# Side-chain swaps in a minibinder against a Chthonomonas response regulator receiver domain

The target is a response regulator receiver domain from Chthonomonas.

Target sequence: MNPSSTPTVLIVNPDLLSSSRLESALKSLGWSVITARTQDEALARLHHLTPTLVLINFNIEGLQPLVITERAKSLHPSIKVLGFVSHTRLSEMRPKAQIAGCDKLVANSALQERLPQILAGLFPKRAALKNAK

Starting binder sequence: SNKEVVRFVLAVRALAFSDEHIAELREAAEKEDYERFKATLRRALKGYGVSERNFQLKIEIIRTMSKKELLELVEAIRKAKAELLRAMQ

Folding the sequences together gives this model.
């Protein structure tokens, strides 16, 4: 990835209100944001562009977040996948997310409270550049 | 279950598997030859963005599968490939 370009995140989330909040938070951190509300839309986006990050709502029932994760890694091996899920489902979903190739799965509250720190962990080269300022 | 997840996510990658790969997986499953099954999976998935860590996580689950479960996994891959090929027409 070119470190001087604006990184792009694809948010996969059917909830319009929480998507809007996540979009605002990510934009304030310097990310370009693209959204998808459905599996089909997410897969179509992944066929047309290579985001730096895919941010997926793992509260979606069924296997959809796992399908999207596996497909994203299949199409673009360098993509990072960050999932978020209710804290009560975290221990159930973490091994499943890992099997599908998810790089990190966090609780909803952790995403709200520690998004910059989570991103720094996923992209340590980018974090190092910001700290050097 | 984690076995169900492995079955499903490998079916997502069904087009990576040639008919030869599928036949080899089926034979390895029939013989409960987990090392041959693993080697064939690795060969089929090479270059498709599956990290070594991610591959080993799938293998850990596969090693817990019975002969019947391995054959079901192979059949899921075969069916998914056939369905994807038909959808491309």
């Amino acid at each position: 990835m070119n470190p001087s370009s604006t990184p792009t995140v694809l948010i996969v989330n059917p909830d319009l209100l929480s998507s809007s909040r996540l979009e605002s938070a990510l934009k304030s951190l310097g990310w370009s944001v693209i959204t998808a509300r459905t599996q089909d839309e997410a897969l179509a986006r992944l066929h047309h562009l290579t985001p730096t990050l895919v941010l997926i709502n793992f509260n979606i029932e069924g296997l959809q977040p796992l399908v999207i994760t596996e497909r994203a890694k299949s199409l673009h091996p360098s993509i990072k996948v960050l999932g978020f899920v209710s804290h009560t489902r975290l221990s159930e979903m973490r091994p499943k997310a890992q099997i599908a190739g998810c790089d990190k799965l966090v609780a909803n509250s952790a995403l709200q409270e520690r998004l910059p720190q989570i991103l720094a962990g996923l992209f340590p080269k980018r974090a190092a550049l910001k700290n050097a300022k | 279950s984690n076995k169900e997840v492995v079955r499903f996510v490998l079916a997502v990658r069904a087009l990576a598997f040639s008919d030869e790969h599928i036949a080899e997986l089926r034979e390895a499953a029939e013989k409960e030859d987990y090392e041959r099954f693993k080697a064939t999976l690795r060969r089929a998935l090479k270059g498709y963005g599956v990290s070594e860590r991610n591959f080993q996580l799938k293998i850990e689950i596969i090693r817990t599968m019975s002969k019947k479960e391995l054959l079901e996994l192979v059949e899921a891959i075969r069916k998914a490939k056939a369905e994807l090929l038909r959808a491309m027409q």

All structures and effects on binding described here are computed predictions, not laboratory measurements.

## Phe8 to Met

The first variant swaps Phe8 to Met in binder helix 1 and is predicted to bind much more tightly than the starting design. The phenylalanine rests against the target's Leu63, whereas the methionine meets the target's Val67. Both side chains are hydrophobic, but a flexible chain may follow this aliphatic surface better than a rigid ring. This variant becomes the baseline.

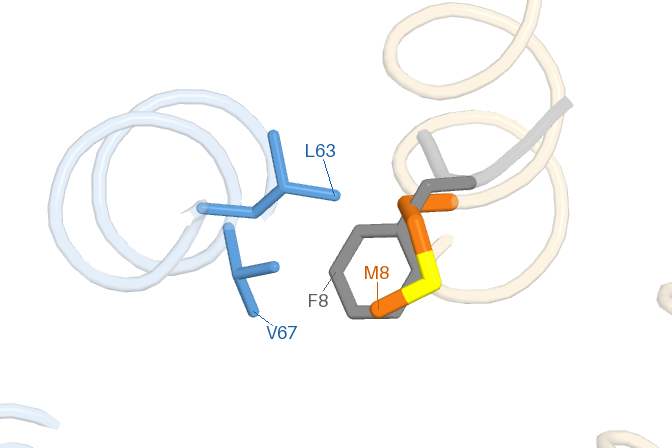
Phe8 to Met beside target Leu63 and Val67, with the old side chain in gray, the new one in orange and target residues in blue. Dashes in these pictures mark polar contacts in a single prediction; some don't hold up in repeat predictions, and the text doesn't count them.

## Lys58 to Arg

Swapping Lys58 to Arg in binder helix 4 is computed to be unfavorable. Either residue forms a salt bridge with target Glu70 and a hydrogen bond to the backbone of target Ile99. Nearby, however, binder Ile61 loses contact with that isoleucine, so the broader guanidinium group may fit only at the expense of neighboring packing. Lys58 stays.

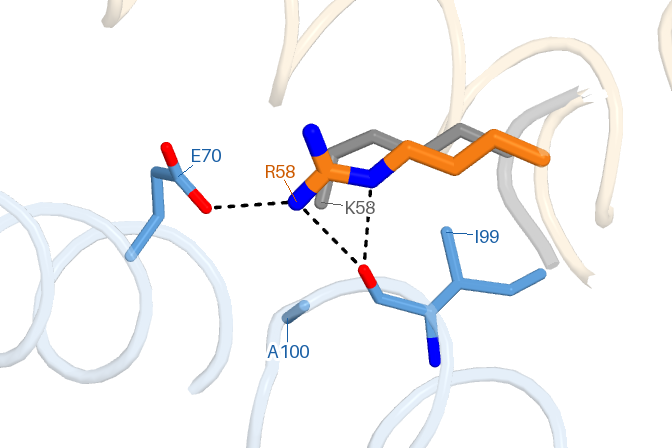
Lys58 to Arg, with target Glu70, Ile99 and Ala100.

## Val5 to Met

With Val5 to Met in helix 1, the binder comes out far behind in the prediction. Valine sits among the target's Leu66, Lys96 and Ile99, and methionine trades the Leu66 contact for Leu63. Binder Val9 picks up target Leu66 but loses Ala100, while binder Asn2 parts from target Ile99. The longer side chain seems to change how the helix lies on the target, and the baseline keeps valine.

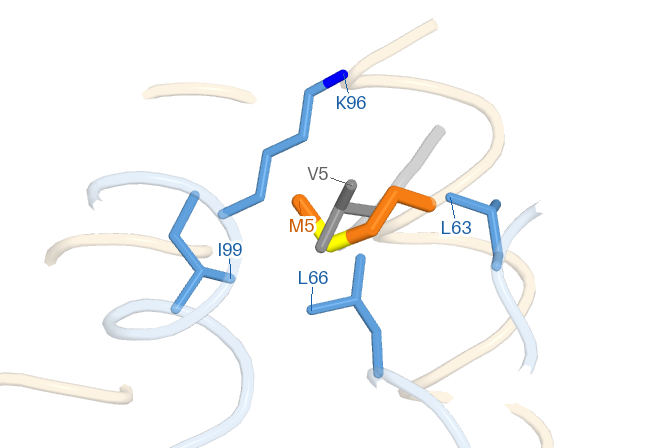
Val5 to Met among target Leu63, Leu66, Lys96 and Ile99.

## Ser1 to Trp

At the binder's N-terminus, Ser1 to Trp is strongly disfavored by the calculation. Serine only grazes target Lys96, and with tryptophan the binder cannot be placed reliably on the target. A large ring might crowd this edge of the interface, but there are no dependable contacts to confirm that. The swap is dropped.

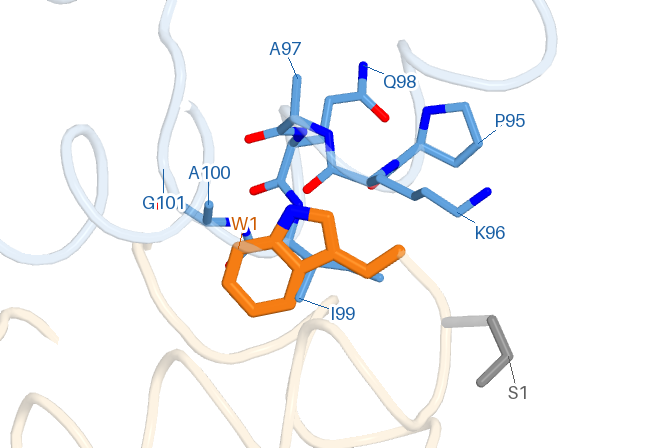
Ser1 to Trp, overlaid on the baseline pose, with the target stretch from Pro95 to Gly101.

## Asn54 to Ser

The variant carrying Asn54 to Ser in helix 4 is predicted to bind more tightly. Asparagine hydrogen-bonds to the target backbone at Gln98 and Ile99, and serine keeps only the bond to Ile99. Hydrogen bonding alone therefore does not explain the gain. A short hydroxyl side chain may sit more comfortably near the backbone, with less polar surface to strip of water. Ser54 joins Met8 in the baseline.

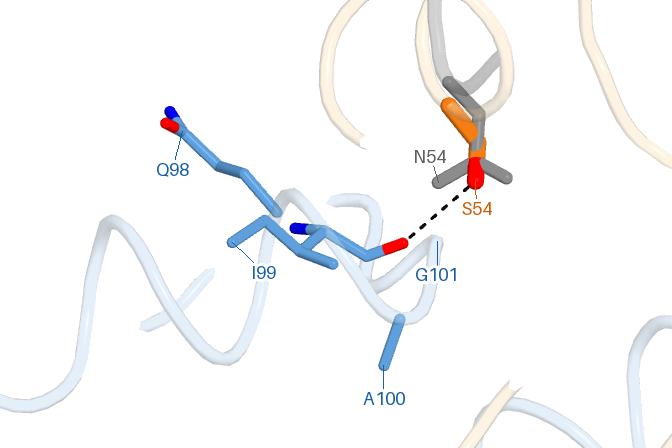
Asn54 to Ser next to target Gln98, Ile99, Ala100 and Gly101.

## Met8 to Leu

Changing Met8 to Leu in helix 1 leaves predicted binding about the same. In the current baseline, methionine touches the target's Leu63, Leu66 and Val67, while leucine reaches Leu63 and Val67. Taken with the phenylalanine result, this suggests that the patch suits a medium-sized, nonaromatic hydrophobic residue and that reaching target Leu66 from here matters little. Met8 is retained.

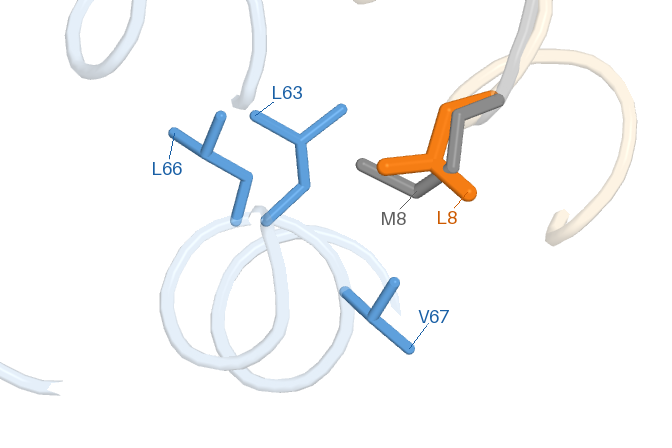
Met8 to Leu, with target Leu63, Leu66 and Val67.

## Val5 to Trp

Val5 to Trp in helix 1 is computed to be highly unfavorable. Valine nestles against target Leu66, Lys96 and Ile99, but the tryptophan variant yields no trustworthy arrangement of the complex. Since methionine also fares badly here, the likely reason is that the space accommodates only a compact side chain. Val5 remains.

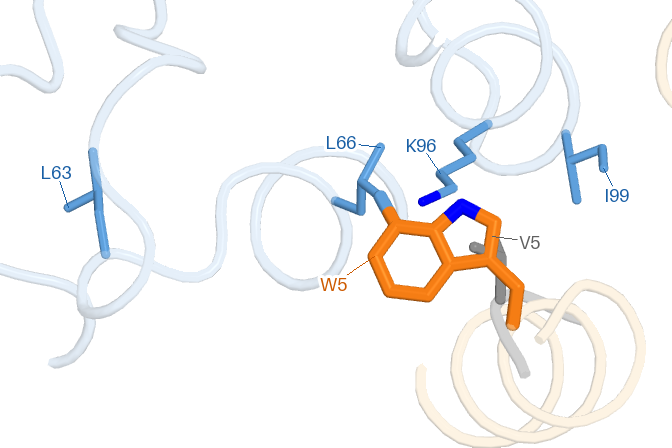
Val5 to Trp, shown with target Leu63, Leu66, Lys96 and Ile99.

## Val9 to Lys

One turn along helix 1, Val9 to Lys gives a variant predicted to bind much more weakly. Valine lies against target Glu70 and Ala100, and with lysine the binder's placement becomes uncertain. A nearby glutamate does not guarantee a useful salt bridge: fitting a long, charged chain into a valine's space probably costs more than pairing could return. The baseline is unchanged.

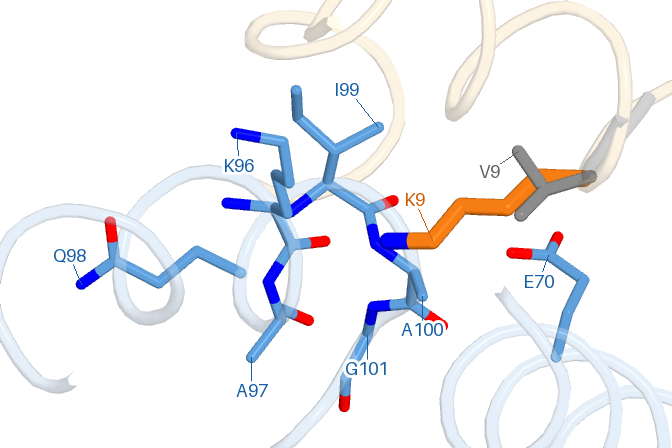
Val9 to Lys, overlaid on the baseline pose, with target Glu70 and Lys96 through Gly101.

## Arg13 to Tyr

The swap of Arg13 to Tyr in helix 1 comes out far behind in the prediction. Arginine lies along target Glu70 and Ser74 and forms a salt bridge with the glutamate. Tyrosine touches the same residues but offers a hydrogen bond in place of the bridge. From this variant alone, the loss of charge cannot be separated from the arrival of a stiff, bulky ring. Arg13 is kept.

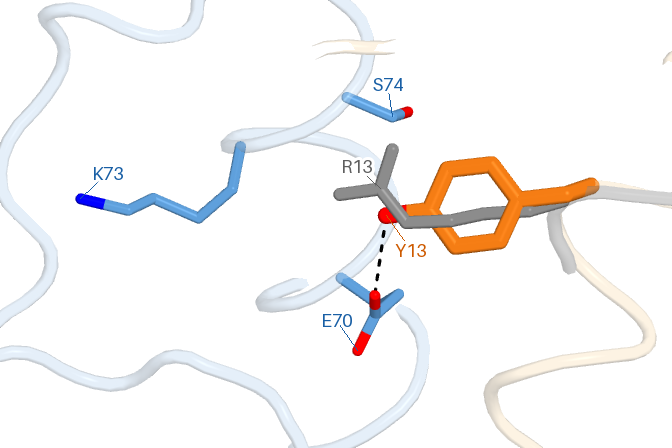
Arg13 to Tyr near target Glu70, Lys73 and Ser74.

## Arg13 to Pro

At the same position, Arg13 to Pro is heavily disfavored by the calculation. Where arginine engages target Glu70 and Ser74, proline gives no reliable binding geometry to inspect. Proline lacks the amide hydrogen that helical hydrogen bonding needs, so it plausibly distorts helix 1 as well as removing those contacts. It is not carried forward.

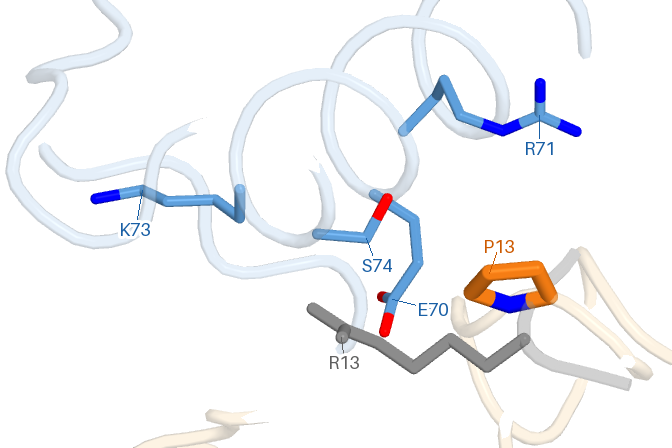
Arg13 to Pro, overlaid on the baseline pose, with target Glu70, Arg71, Lys73 and Ser74.

## Val12 to Arg

With Val12 to Arg in helix 1, the binder is predicted to bind far more weakly. Valine contacts the target's Val67, Glu70 and Arg71, and the new arginine loses Arg71, perhaps through repulsion between like charges. The disturbance also spreads. Target Glu70 loses its packing with binder Arg13 and its salt bridge with binder Lys58, and binder Leu57 leaves target Ile99. The baseline keeps Val12.

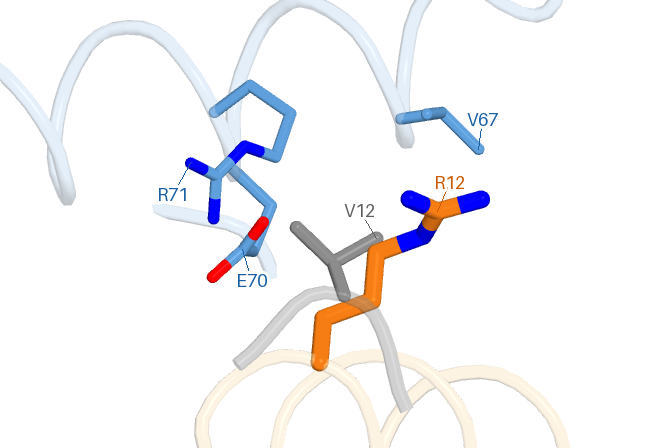
Val12 to Arg, with target Val67, Glu70 and Arg71.

## Leu57 to Val

In helix 4, Leu57 to Val is computed to be very unfavorable. Both residues touch target Gln98 and Ile99, and binder Val6 even gains a contact with that isoleucine, so the contacts do not account for the drop. Valine's shorter reach and lower helix propensity are possible causes. Leu57 stays.

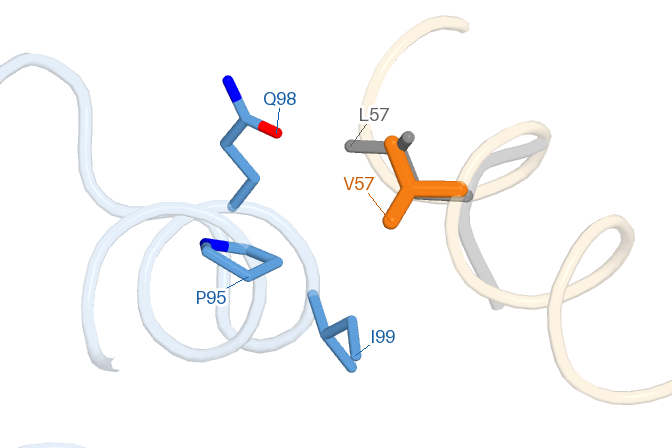
Leu57 to Val beside target Pro95, Gln98 and Ile99.

## Ser54 to Arg

Ser54 to Arg in helix 4 comes out behind the baseline in the prediction. Serine's hydrogen bond to the backbone of target Ile99 gives way to packing and a backbone hydrogen bond at target Gly101, plus a salt bridge with target Asp103. However, the arginine also brings its positive charge near target Lys73. Binder Lys58 loses its bridge to target Glu70, and binder Leu57 loses target Ile99. These costs appear to outweigh the new interactions, and serine is retained.

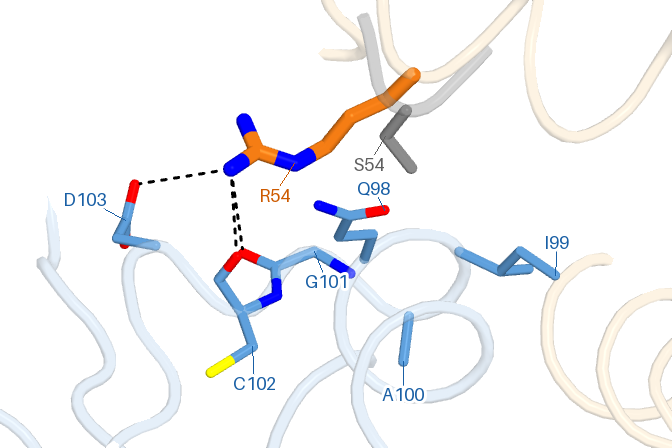
Ser54 to Arg, with the target stretch from Gln98 to Asp103.

## Ile61 to Met

The calculation is essentially indifferent to Ile61 to Met in helix 4. Isoleucine rests on target Ile99, while methionine only brushes it. Close packing here seems dispensable, which also cautions against blaming the Lys58 to Arg result wholly on the loss of this contact. Ile61 remains in the baseline.

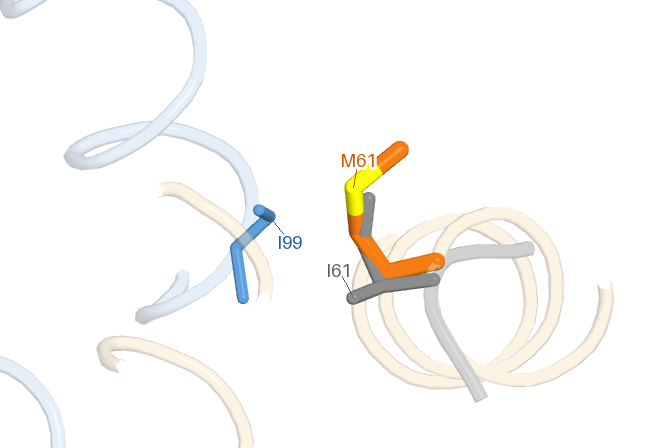
Ile61 to Met next to target Ile99.

## Arg13 to Asp

Swapping Arg13 to Asp in helix 1 comes out about level in the prediction. Aspartate still touches target Glu70, but a close approach of like charges replaces the salt bridge. It also hydrogen-bonds to target Ser74, and binder Gly49 gains a backbone-to-backbone hydrogen bond with that serine, which may compensate. A positive charge is evidently not required here, so tyrosine's poor showing may owe more to its shape. With no clear gain, Arg13 stays.

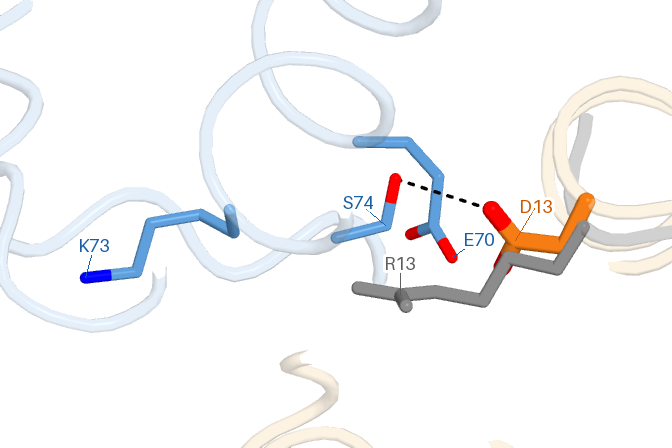
Arg13 to Asp, with target Glu70, Lys73 and Ser74.

## Tyr48 to Gln

In a binder loop, Tyr48 to Gln is favored by the calculation. Old and new side chains alike only skim target Lys73 and Ser74, and binder Val9 loses its contact with target Ala100. Nothing in these contacts explains the improvement, though an effect on the loop's conformation is possible. Gln48 is carried forward.

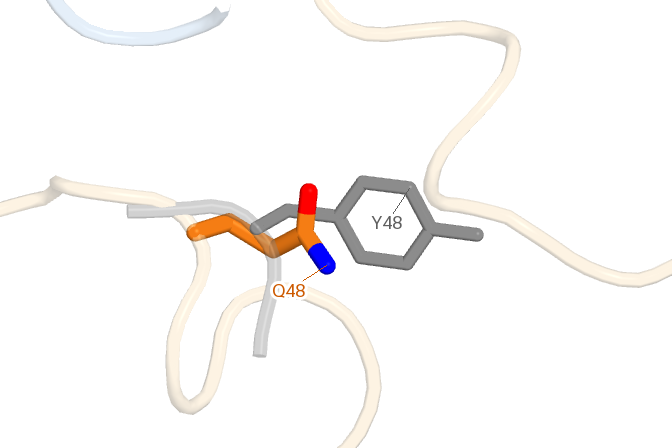
Tyr48 to Gln, with no target residue near enough to be drawn.

## The final design and what the target wants

The best design overall combines Phe8 to Met, Asn54 to Ser and Tyr48 to Gln. It is predicted to bind much more tightly than the starting design, and its interface is modelled with confidence.

Final binder sequence: SNKEVVRMVLAVRALAFSDEHIAELREAAEKEDYERFKATLRRALKGQGVSERSFQLKIEIIRTMSKKELLELVEAIRKAKAELLRAMQ

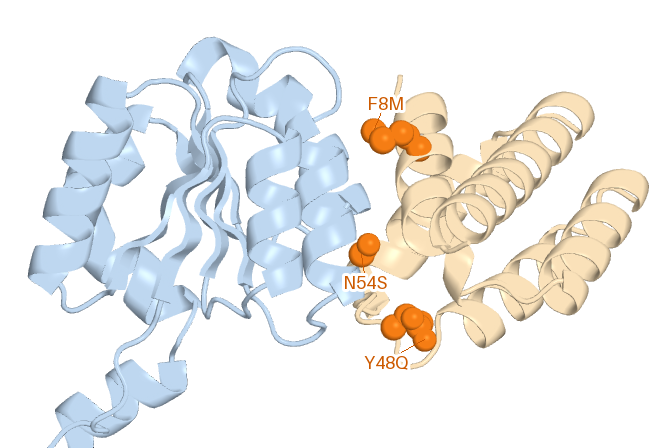
The final complex, with the target in pale blue, the binder in pale orange and the side chains that differ from the start as orange spheres.

The predictions favor a binder whose helix 1 presents a closely fitted hydrophobic face. Val5 lies against target Leu66, Lys96 and Ile99, Val9 against target Glu70, and Val12 against target Val67, Glu70 and Arg71. At each of these positions, compact valine is far ahead of the larger residues tried. Position 8, over target Leu63 and Val67, does best with methionine or leucine. Position 13 accepts arginine or aspartate, each making its own polar contacts around target Glu70 and Ser74.

On helix 4, the calculation prefers a small hydrogen-bonding serine at position 54 and leucine at position 57, against target Gln98 and Ile99. Lysine at position 58 links target Glu70 with the backbone of target Ile99. Position 61 tolerates isoleucine or methionine, and in the loop glutamine is preferred to tyrosine at position 48, for reasons that remain unclear.

The predictions argue against bulk at binder positions 1 and 5, phenylalanine at 8, long positive side chains at 9 and 12, tyrosine or proline at 13, valine at 57, and arginine at 54 or 58. On this target, they generally favor side chains that fit the existing packing over larger ones that reach for new contacts.